Engineer: One residue stands out on this site: an arginine on a strand, a positive charge among greasy and aromatic side chains. The target is small ribosomal subunit protein bS16 from bacteria, possibly just one domain of it, and the binder is an antibody Fv. These are the starting sequences.

Target: MVKIRLKRMGKKRKPFYHVVVADARTARDGKIIDKVGTYDPMTTPSTINIDLEKVTTWIKNGAKPTETAKKLIDIAEKAGK

Starting binder, heavy then light chain: VH: QVQLQQPGTDLVKPGASVKLSCKASGYAIILAFIHWVKQRPGQGLEWIGNILGLDGTINQNEKFKNKATLTVDKSSSTAYMHLSSLTSEDSAVYYCAIWFDDSSYWGQGTTLTVSS VL: DIVMTQSQKFMSTSVGDRVSVTCKASQNINNYVAWYQQKPGQSPKALIYSASTRLSGVPDRFTGSGSGTDFTLTISDVQSEDLTEYFCEQNYDGEYTFGGGTKLEIK

Computed backbone of the complex, before any changes:
């Protein structure tokens, strides 16, 4: 099963996330299939960048977003980001 | 809309500890840093620290390093600040706040009174 | 630590005037500044982030400017509800510091 999930990229005490497509059987730190965005919670306000065209295509192809990834995608859709 | 709910008042004795709560609506407790801010009567705002529910990241003002301990309970969507060894200097309004979805949200504040 | 200095604790103004509240950072913080309004007995309300970006619902008469170390909140056409207290805040590199505040009063 292919999932859309967050992968932590930042340093200790400086979180930064990639929003990625990965096989659910792969370890959290394992290989990714695609990168569809970023999430920076450190900025004020938080910075969300999602490639909505990529995300839509992956979901049509059966990818399942995690609850957290879905919330970020929903926010990006409302903002036209 | 995000709402941050704080108890309105808390009365404690000197030398005691207190655990202040901030319940966040929605998914904001996970995705946003929850900030804690102190305001003594008639004075300005003082940042205590923050915590990110997503991964437990804490940033904290060194002044409060030995005074305040920040935690988050994801299951109850509640952030906590534990204040120890209370003195009259700790009597203040304590706010929780977030920056989420290009907006800022503040609790109404908890008025803590440390009475001798 | 980064210190945010609001050099004037009180400023007098009149309804209809243009007033500027200043804030100076102790080091270069690029544009990582927010501005807040606080009315007596209320929680702070954010007005501006990233030095110059107005939050949704904040009237056009509130304008933020500056970069580096010198920052300004300008209120054009001051209204009676604007006669309250304003704070700047730096959010450079994950640490936060408020200025001491500036109260706007009727002249």
């Amino acid at each position: 099963m292919v999932k859309i999930r967050l992968k932590r990229m930042g340093k200790k005490r400086k979180p930064f996330y990639h929003v990625v497509v990965a096989d659910a059987r792969t370890a959290r730190d394992g290989k990714i299939i695609d990168k569809v965005g970023t999430y920076d919670p450190m900025t004020t306000p938080s910075t969300i960048n999602i490639d909505l065209e990529k995300v839509t295509t992956w979901i049509k192809n059966g990818a399942k977003p995690t609850e957290t990834a879905k919330k970020l995608i929903d926010i990006a859709e409302k903002a036209g980001k | 809309q995000v709402q941050l709910q704080q108890p309105g008042t808390d009365l404690v004795k000197p030398g005691a500890s207190v655990k202040l709560s901030c319940k966040a609506s929605g998914y904001a407790i996970i995705l946003a840093f929850i900030h804690w801010v102190k305001q003594r009567p008639g004075q300005g705002l003082e940042w205590i620290g923050n915590i990110l529910g997503l991964d437990g990241t804490i940033n904290q003002n060194e002044k409060f390093k030995n005074k305040a301990t920040l935690t988050v309970d994801k299951s109850s969507s509640t952030a906590y600040m534990h204040l120890s060894s209370l003195t009259s200097e700790d009597s203040a309004v304590y706010y929780c706040a977030i920056w989420f979805d290009d907006s800022s949200y503040w609790g109404q504040g908890t008025t803590l009174t440390v009475s001798s | 630590d980064i210190v945010m200095t609001q050099s004037q604790k009180f400023m007098s103004t009149s309804v209809g005037d243009r007033v500027s509240v200043t804030c100076k950072a102790s080091q270069n913080i690029n544009n990582y500044v927010a501005w807040y309004q606080q009315k007596p007995g209320q929680s702070p309300k954010a007005l501006i982030y990233s030095a110059s970006t107005r939050l949704s619902g904040v009237p056009d008469r509130f304008t933020g400017s500056g970069s580096g170390t010198d920052f300004t909140l300008t209120i054009s056409d001051v209204q009676s509800e604007d006669l309250t207290e304003y704070f700047c805040e730096q959010n450079y590199d994950g640490e936060y510091t408020f200025g001491g505040g500036t109260k706007l009063e009727i002249k």

Analyst: That arginine is Arg8, and the starting antibody answers it with H:Asp55, a salt bridge from CDR-H2. Around it, H:Leu31 and H:Phe33 in CDR-H1, H:Leu52 and H:Leu54 in CDR-H2, and H:Trp99 and H:Phe100 in CDR-H3 cover mostly greasy surface. The light chain contributes less, mainly at Thr44. Residues prefixed H: or L: are the binder's, and those without a prefix are the target's. Antibody numbering simply runs along each chain. Every structure and every binding outcome discussed here is a computational prediction, not a measurement. Whether any of these designs really binds is unknown.

Engineer: How would you describe the impact of H:L31N plus H:T57V on binding?

Analyst: Negative, most likely, and by a wide margin, so the parent sequence stays. In the parent, H:Leu31 packs against Tyr39, Lys71 and Leu72, while its backbone hydrogen-bonds to Tyr39. H:Thr57, in CDR-H2, rests on Arg13 and Pro15. The model can't place this variant reliably, so there are no new contacts to compare. Asparagine is polar where leucine was greasy, which may hurt, but the two mutations aren't separated.

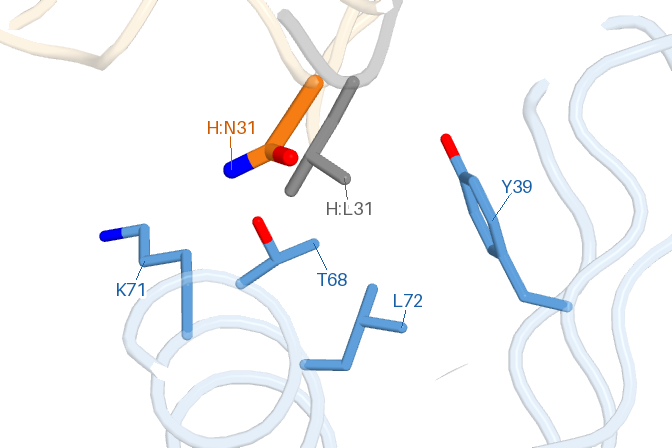
H:L31N laid onto the earlier design's pose near Tyr39, Thr68, Lys71 and Leu72, with the old side chain gray, the new one orange and the target blue. Here and below, any dashes link polar atoms that lie close in one sampled model; a bond that most other predictions lack is treated as absent in the text.

Engineer: After H:T57D alone, how well does this binder bind?

Analyst: Probably far less well than before, and the parent sequence is kept. H:Thr57 touches Arg13 and Pro15, so an acid beside a basic residue sounds attractive. Yet the predicted pose is too uncertain to show whether any such pairing forms. One inference is that a second negative charge sits poorly so near H:Asp55, which already serves Arg8.

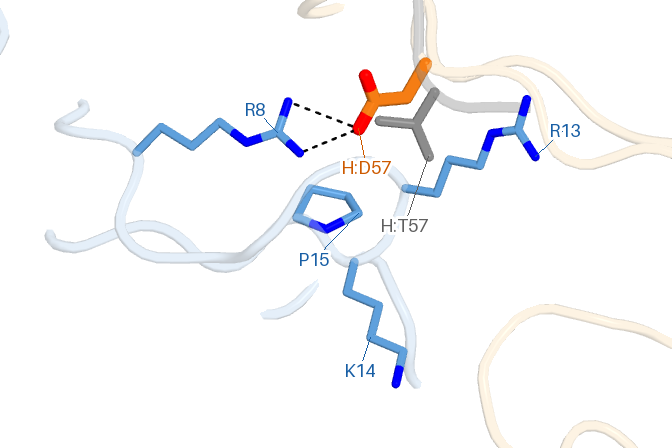
H:T57D shown with target residues Arg8, Arg13, Lys14 and Pro15.

Engineer: Does H:L52W with H:T57V compromise recognition of the target?

Analyst: Yes, recognition is probably compromised, and badly. The parent sequence remains. H:Leu52, in CDR-H2, packs against Pro15 and Pro41, next to the patch that H:Thr57 helps cover. Tryptophan is much larger than leucine and may not fit there, but with no dependable pose and two mutations at once, the cause can't be assigned to either.

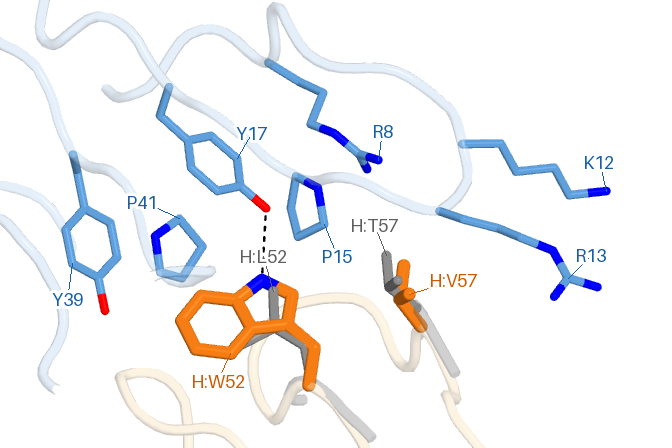
H:L52W and H:T57V shown with target residues Arg8, Lys12, Arg13, Pro15, Tyr17, Tyr39 and Pro41.

Engineer: Is binding lost with H:F33H and H:L54Y together?

Analyst: Yes, binding probably declines, by a plain rather than a drastic margin, and the parent sequence stands. H:Phe33 packs on Pro15, Pro41 and Met42. As histidine it gives up Pro15 but gains a side-chain hydrogen bond to the backbone of Pro41. H:Leu54 packs on Tyr17, and as tyrosine it also reaches Leu6 and Thr68. Elsewhere H:Leu31 loses Lys71. More contacts at position 54 therefore don't bring a better prediction. Histidine's greater polarity may cost something at position 33, but the pair can't be untangled here.

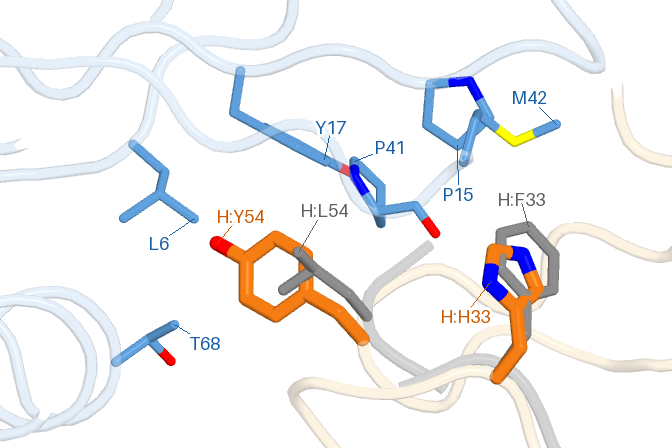
H:F33H and H:L54Y shown with target residues Leu6, Pro15, Tyr17, Pro41, Met42 and Thr68.

Engineer: In a hypothetical where the parent sequence acquires only H:L54F, which direction would binding move?

Analyst: Downward, most likely, by a clear step, so leucine stays. H:Leu54 sits in CDR-H2 against Tyr17. Phenylalanine is just as greasy but bulkier, so size is a plausible culprit. That remains an inference, since the variant has no trustworthy pose to inspect.

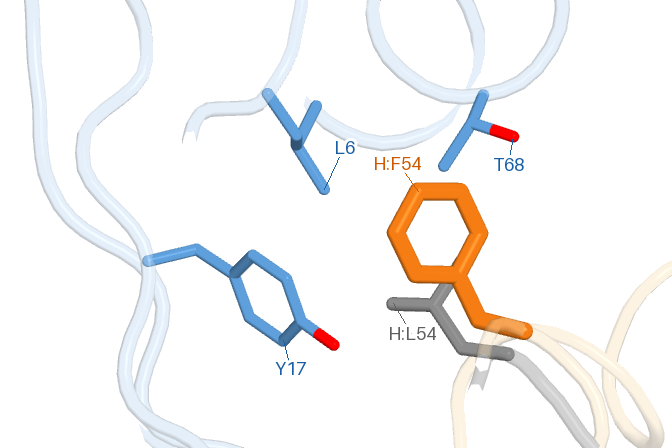
H:L54F shown with target residues Leu6, Tyr17 and Thr68.

Engineer: How would you describe the impact of H:L31V on binding?

Analyst: Negative, most likely, and plainly so; the parent sequence is unchanged. This mutation tests H:Leu31 without a partner. Valine keeps the greasy character but is smaller, so it may fill less of the surface that leucine covers at Tyr39, Lys71 and Leu72. The modelled placement is too unsure to confirm which contacts go.

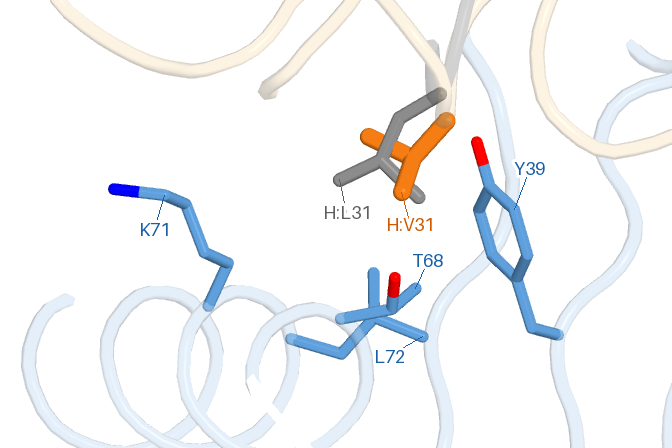
H:L31V shown with target residues Tyr39, Thr68, Lys71 and Leu72.

Engineer: After H:D55G and H:D101Y, how well does this binder bind?

Analyst: Probably much less well than before, and the parent sequence is retained. H:Asp55 forms the salt bridge with Arg8 and a hydrogen bond to Tyr17. Glycine has no side chain to do either. H:Asp101, in CDR-H3, makes only slight contact with Ile75 in the parent. The lost charge at position 55 is the likelier problem, but no variant isolates it, and the new pose is unclear.

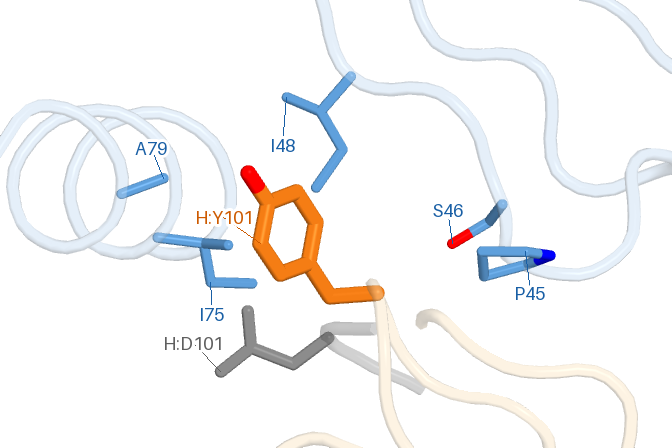
H:D101Y shown with target residues Pro45, Ser46, Ile48, Ile75 and Ala79.

Engineer: Does H:F100V compromise recognition of the target?

Analyst: Yes, recognition is probably compromised, severely. The parent sequence holds. H:Phe100 reaches from CDR-H3 to Ile75 on a target helix. Valine is also greasy, but it is smaller and not aromatic, so it likely covers less of that surface. The model offers no settled arrangement to check this against.

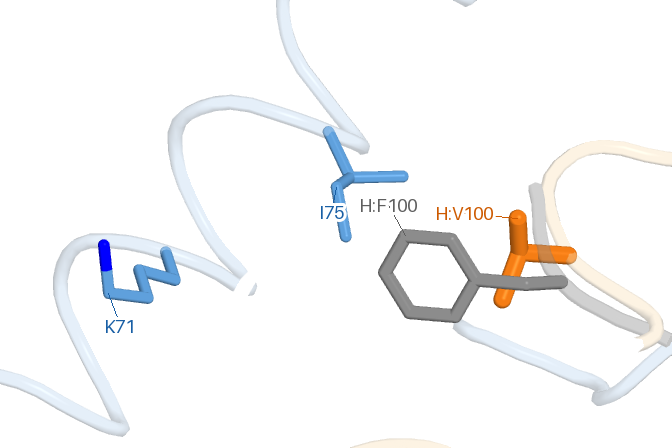
H:F100V shown with target residues Lys71 and Ile75.

Engineer: Is binding lost with H:A32P?

Analyst: No, it's probably gained, by a clear step, and this variant becomes the new parent sequence. The contacts don't explain why. H:Ala32, in CDR-H1, only grazes Tyr39, and proline merely grazes Tyr39 and Ser46. Meanwhile H:Tyr27 loses its packing on Glu67 and Thr68 and its hydrogen bond to Thr68. The prediction improves despite a thinner contact list.

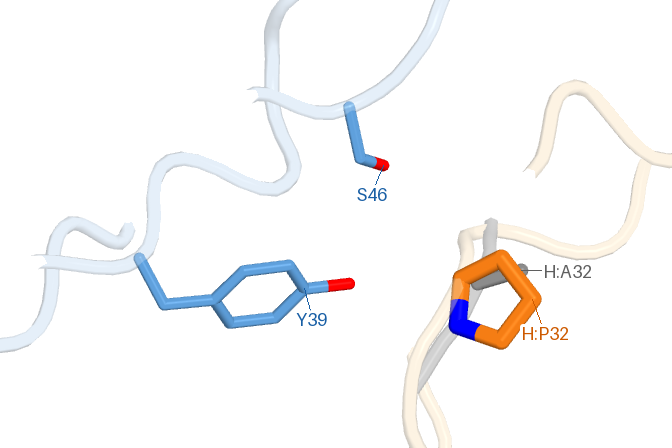
H:A32P shown with target residues Tyr39 and Ser46.

Engineer: In a hypothetical where that new parent acquires L:Y96R, which direction would binding move?

Analyst: Upward, most likely, again by a clear step, and the mutation is carried forward. L:Tyr96, in CDR-L3, hydrogen-bonds to Thr44. Arginine keeps a hydrogen bond there and also packs against the same threonine. That extra contact may help: arginine's long side chain can offer both polar and nonpolar contact.

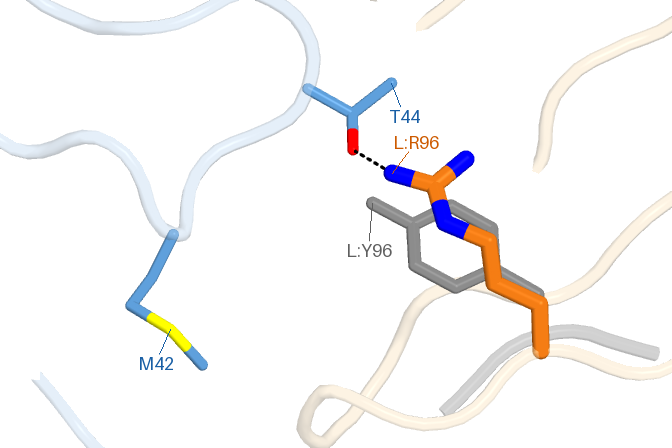
L:Y96R shown with target residues Met42 and Thr44.

Engineer: How would you describe the impact of L:N91D on binding?

Analyst: Negative, most likely, to a plain degree, so the parent sequence keeps asparagine. L:Asn91, also in CDR-L3, packs on Thr44. Aspartate swaps that packing for a hydrogen bond to the same residue. It also brings a negative charge that neutral Thr44 can't balance, a possible reason for the drop. On the heavy chain, H:Ala28 picks up packing on Lys71 while H:Tyr27 loses it.

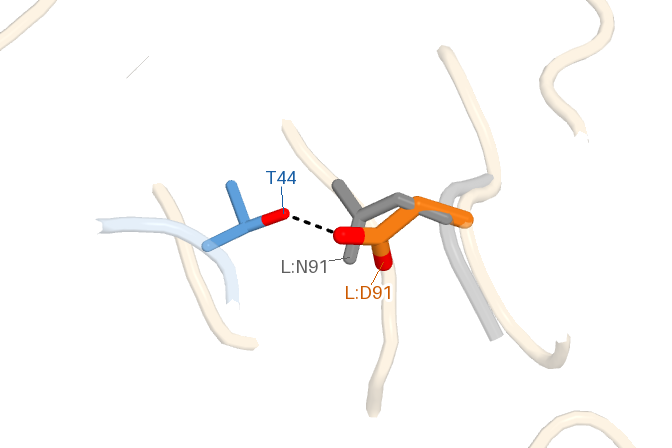
L:N91D shown with target residue Thr44.

Engineer: After H:T57E, how well does this binder bind?

Analyst: Probably far less well than before; the parent sequence stays. This time the pose can be read. In the current parent, H:Thr57 hydrogen-bonds to Arg8 and packs on Arg13 and Pro15. Glutamate forms a salt bridge with Arg8 and a hydrogen bond to the backbone of Arg13, keeping only the Pro15 packing. Elsewhere, H:Tyr27 gains Ile75 and H:Trp99 gains a backbone-to-backbone hydrogen bond with Ser46, while L:Asp93 loses its salt bridge with Lys14. The new contacts look favorable, so they don't account for the fall. Crowding two acids around Arg8 is one possible cost.

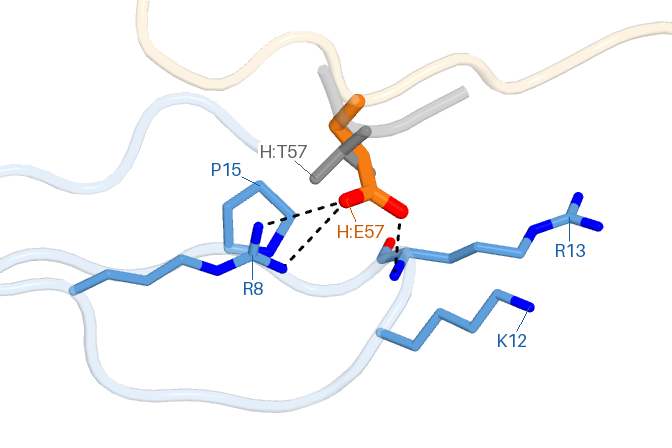
H:T57E shown with target residues Arg8, Lys12, Arg13 and Pro15.

Engineer: Does H:Y27L with H:A28P compromise recognition of the target?

Analyst: No, recognition is predicted to improve clearly, and both mutations enter the parent sequence. H:Tyr27 packs on Lys71 in CDR-H1, and leucine keeps that contact. H:Ala28 has no lasting contact, whereas proline packs on Glu67, Thr68 and Lys71. Nearby, the backbone of H:Gly26 hydrogen-bonds to Lys71, H:Ile30 gains Thr68 and H:Phe100 gains Leu72. The L:Asp93 salt bridge with Lys14 disappears. Broader nonpolar contact with the helix may help, but the two changes can't be credited separately.

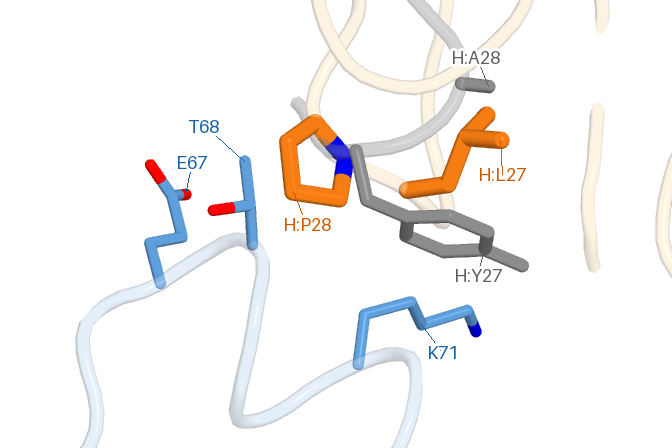
H:Y27L and H:A28P shown with target residues Glu67, Thr68 and Lys71, the old binder laid onto the new pose.

Engineer: Is binding lost with H:L54N?

Analyst: Yes, binding probably declines, by a plain margin, and leucine is kept. In this parent, H:Leu54 packs on Leu6, Tyr17 and Tyr39. Asparagine trades all of that for a hydrogen bond to Tyr17, although H:Leu52 gains packing on Tyr17. A polar side chain seems a poor substitute for greasy contact with three residues.

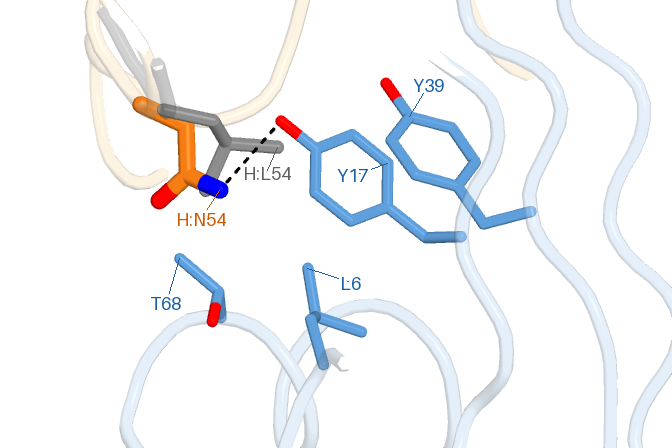
H:L54N shown with target residues Leu6, Tyr17, Tyr39 and Thr68.

Engineer: In a hypothetical where the parent sequence acquires H:I30L and H:L31I, which direction would binding move?

Analyst: Downward, most likely, and a long way, so neither is adopted. H:Ile30 packs on Thr68, and leucine there finds no stable contact. H:Leu31 becomes isoleucine yet keeps every listed contact: Tyr39, Thr68, Lys71 and Leu72, plus its backbone hydrogen bond to Tyr39. H:Phe100 drops Lys71. These modest losses don't explain so large a fall, and the two mutations remain entangled.

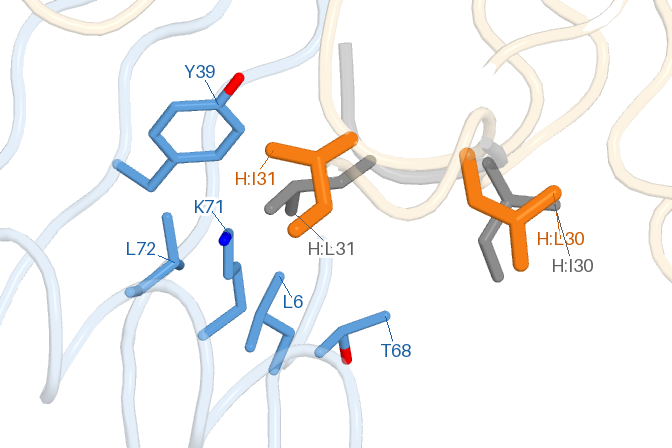
H:I30L and H:L31I shown with target residues Leu6, Tyr39, Thr68, Lys71 and Leu72.

Engineer: How would you describe the impact of H:F100W on binding?

Analyst: Strongly negative, most likely, and the parent sequence stays. H:Phe100 now packs on Tyr39, Ile48, Lys71, Leu72 and Ile75. Tryptophan, though aromatic, holds only Tyr39 and Ile75. In CDR-H1, H:Leu27 loses Lys71 and H:Pro28 loses Glu67 and Thr68. The larger ring system may simply be too big for this spot.

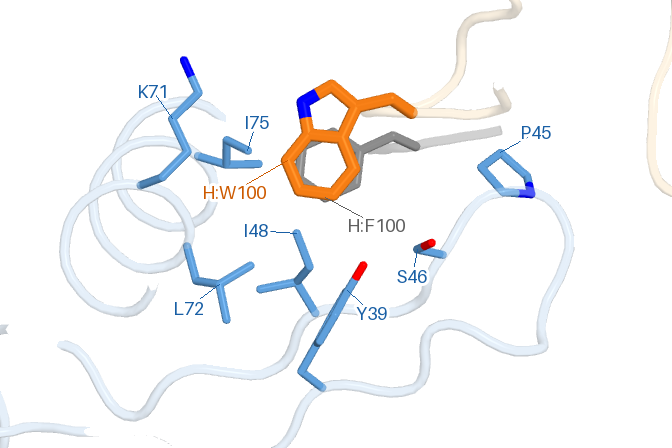
H:F100W shown with target residues Tyr39, Pro45, Ser46, Ile48, Lys71, Leu72 and Ile75.

Engineer: After H:F33Y and H:W99E, how well does this binder bind?

Analyst: Probably far less well than before, and the parent sequence is kept. At position 33, tyrosine retains phenylalanine's packing on Pro15, Pro41 and Met42. H:Trp99, in CDR-H3, packs on Thr44 and Pro45 and shares a backbone-to-backbone hydrogen bond with Ser46; glutamate leaves just a light touch on Thr44. Replacing a large aromatic with a charged side chain is the likelier cause, though the pair was not split.

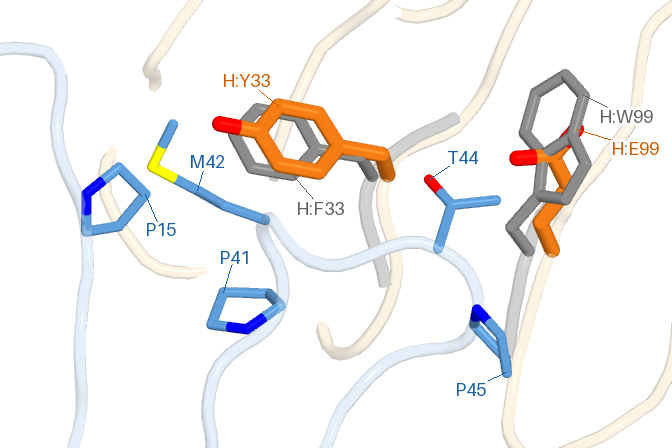
H:F33Y and H:W99E shown with target residues Pro15, Pro41, Met42, Thr44 and Pro45.

Engineer: Does H:L31S compromise recognition of the target?

Analyst: Yes, recognition is probably compromised, and heavily, so leucine remains in the parent sequence. Serine keeps the backbone hydrogen bond to Tyr39 but loses all the side-chain packing on Tyr39, Thr68, Lys71 and Leu72. H:Leu27 also loses Lys71, and H:Ile30 loses Thr68. Serine is small and polar, so the missing greasy contact is a reasonable explanation; the backbone bond alone doesn't seem to be enough.

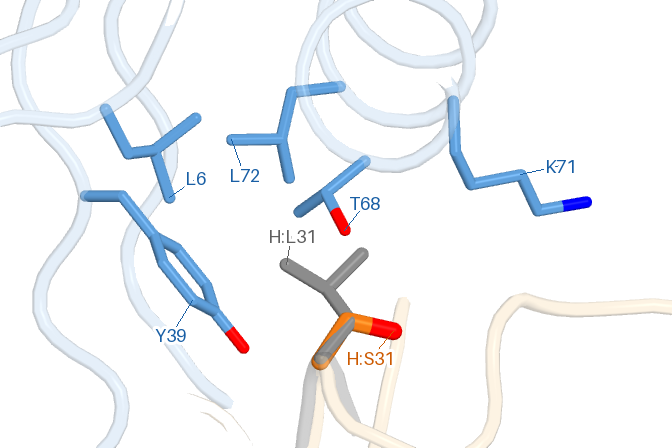
H:L31S shown with target residues Leu6, Tyr39, Thr68, Lys71 and Leu72.

Engineer: Which design comes out on top?

Analyst: The parent sequence carrying H:Y27L, H:A28P, H:A32P and L:Y96R. It is predicted to be far better than the starting antibody, with a confidently modelled interface.

Final binder, heavy then light chain: VH: QVQLQQPGTDLVKPGASVKLSCKASGLPIILPFIHWVKQRPGQGLEWIGNILGLDGTINQNEKFKNKATLTVDKSSSTAYMHLSSLTSEDSAVYYCAIWFDDSSYWGQGTTLTVSS VL: DIVMTQSQKFMSTSVGDRVSVTCKASQNINNYVAWYQQKPGQSPKALIYSASTRLSGVPDRFTGSGSGTDFTLTISDVQSEDLTEYFCEQNYDGERTFGGGTKLEIK

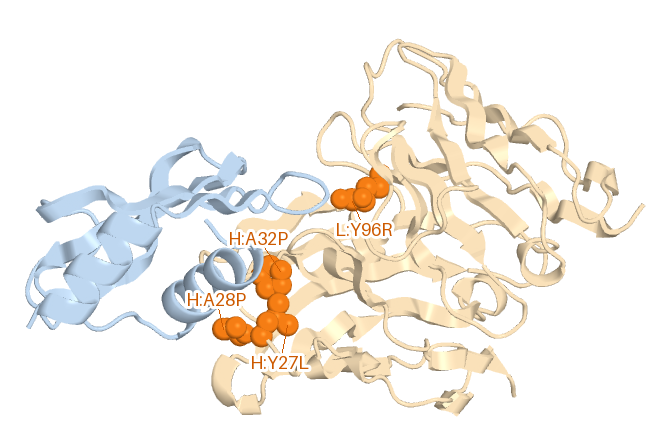
The whole final complex, with the target in pale blue, the binder in pale orange and the side chains that differ from the start as orange spheres.

Engineer: So what does this target want from a binder?

Analyst: The predictions favor a greasy heavy-chain core with one well-placed acid. Leucine suits position 31, against Tyr39 and the helix carrying Lys71 and Leu72; valine and serine each look worse alone, as do asparagine and isoleucine in pairs. Leucine also suits position 54, over Leu6, Tyr17 and Tyr39, where phenylalanine and asparagine both fall short. Position 100 favors phenylalanine, since both smaller valine and larger tryptophan are predicted to cost a great deal.

Keep H:Asp55 for Arg8, though its removal was tried only alongside another mutation. Don't add an acid at position 57: aspartate and glutamate are both predicted to be much worse there, even when glutamate reaches Arg8. The same caution about paired mutations applies to keeping H:Leu52 and H:Phe33 on the proline patch and H:Trp99 on Thr44 and Pro45.

At the edge, proline at position 32 is favored for reasons the contacts don't reveal, and leucine-proline at 27 and 28 is favored as a pair. On the light chain, arginine at 96 and neutral asparagine at 91 suit Thr44. Above all, avoid judging a mutation by contacts gained: several variants here form new ones and are still predicted to bind less well.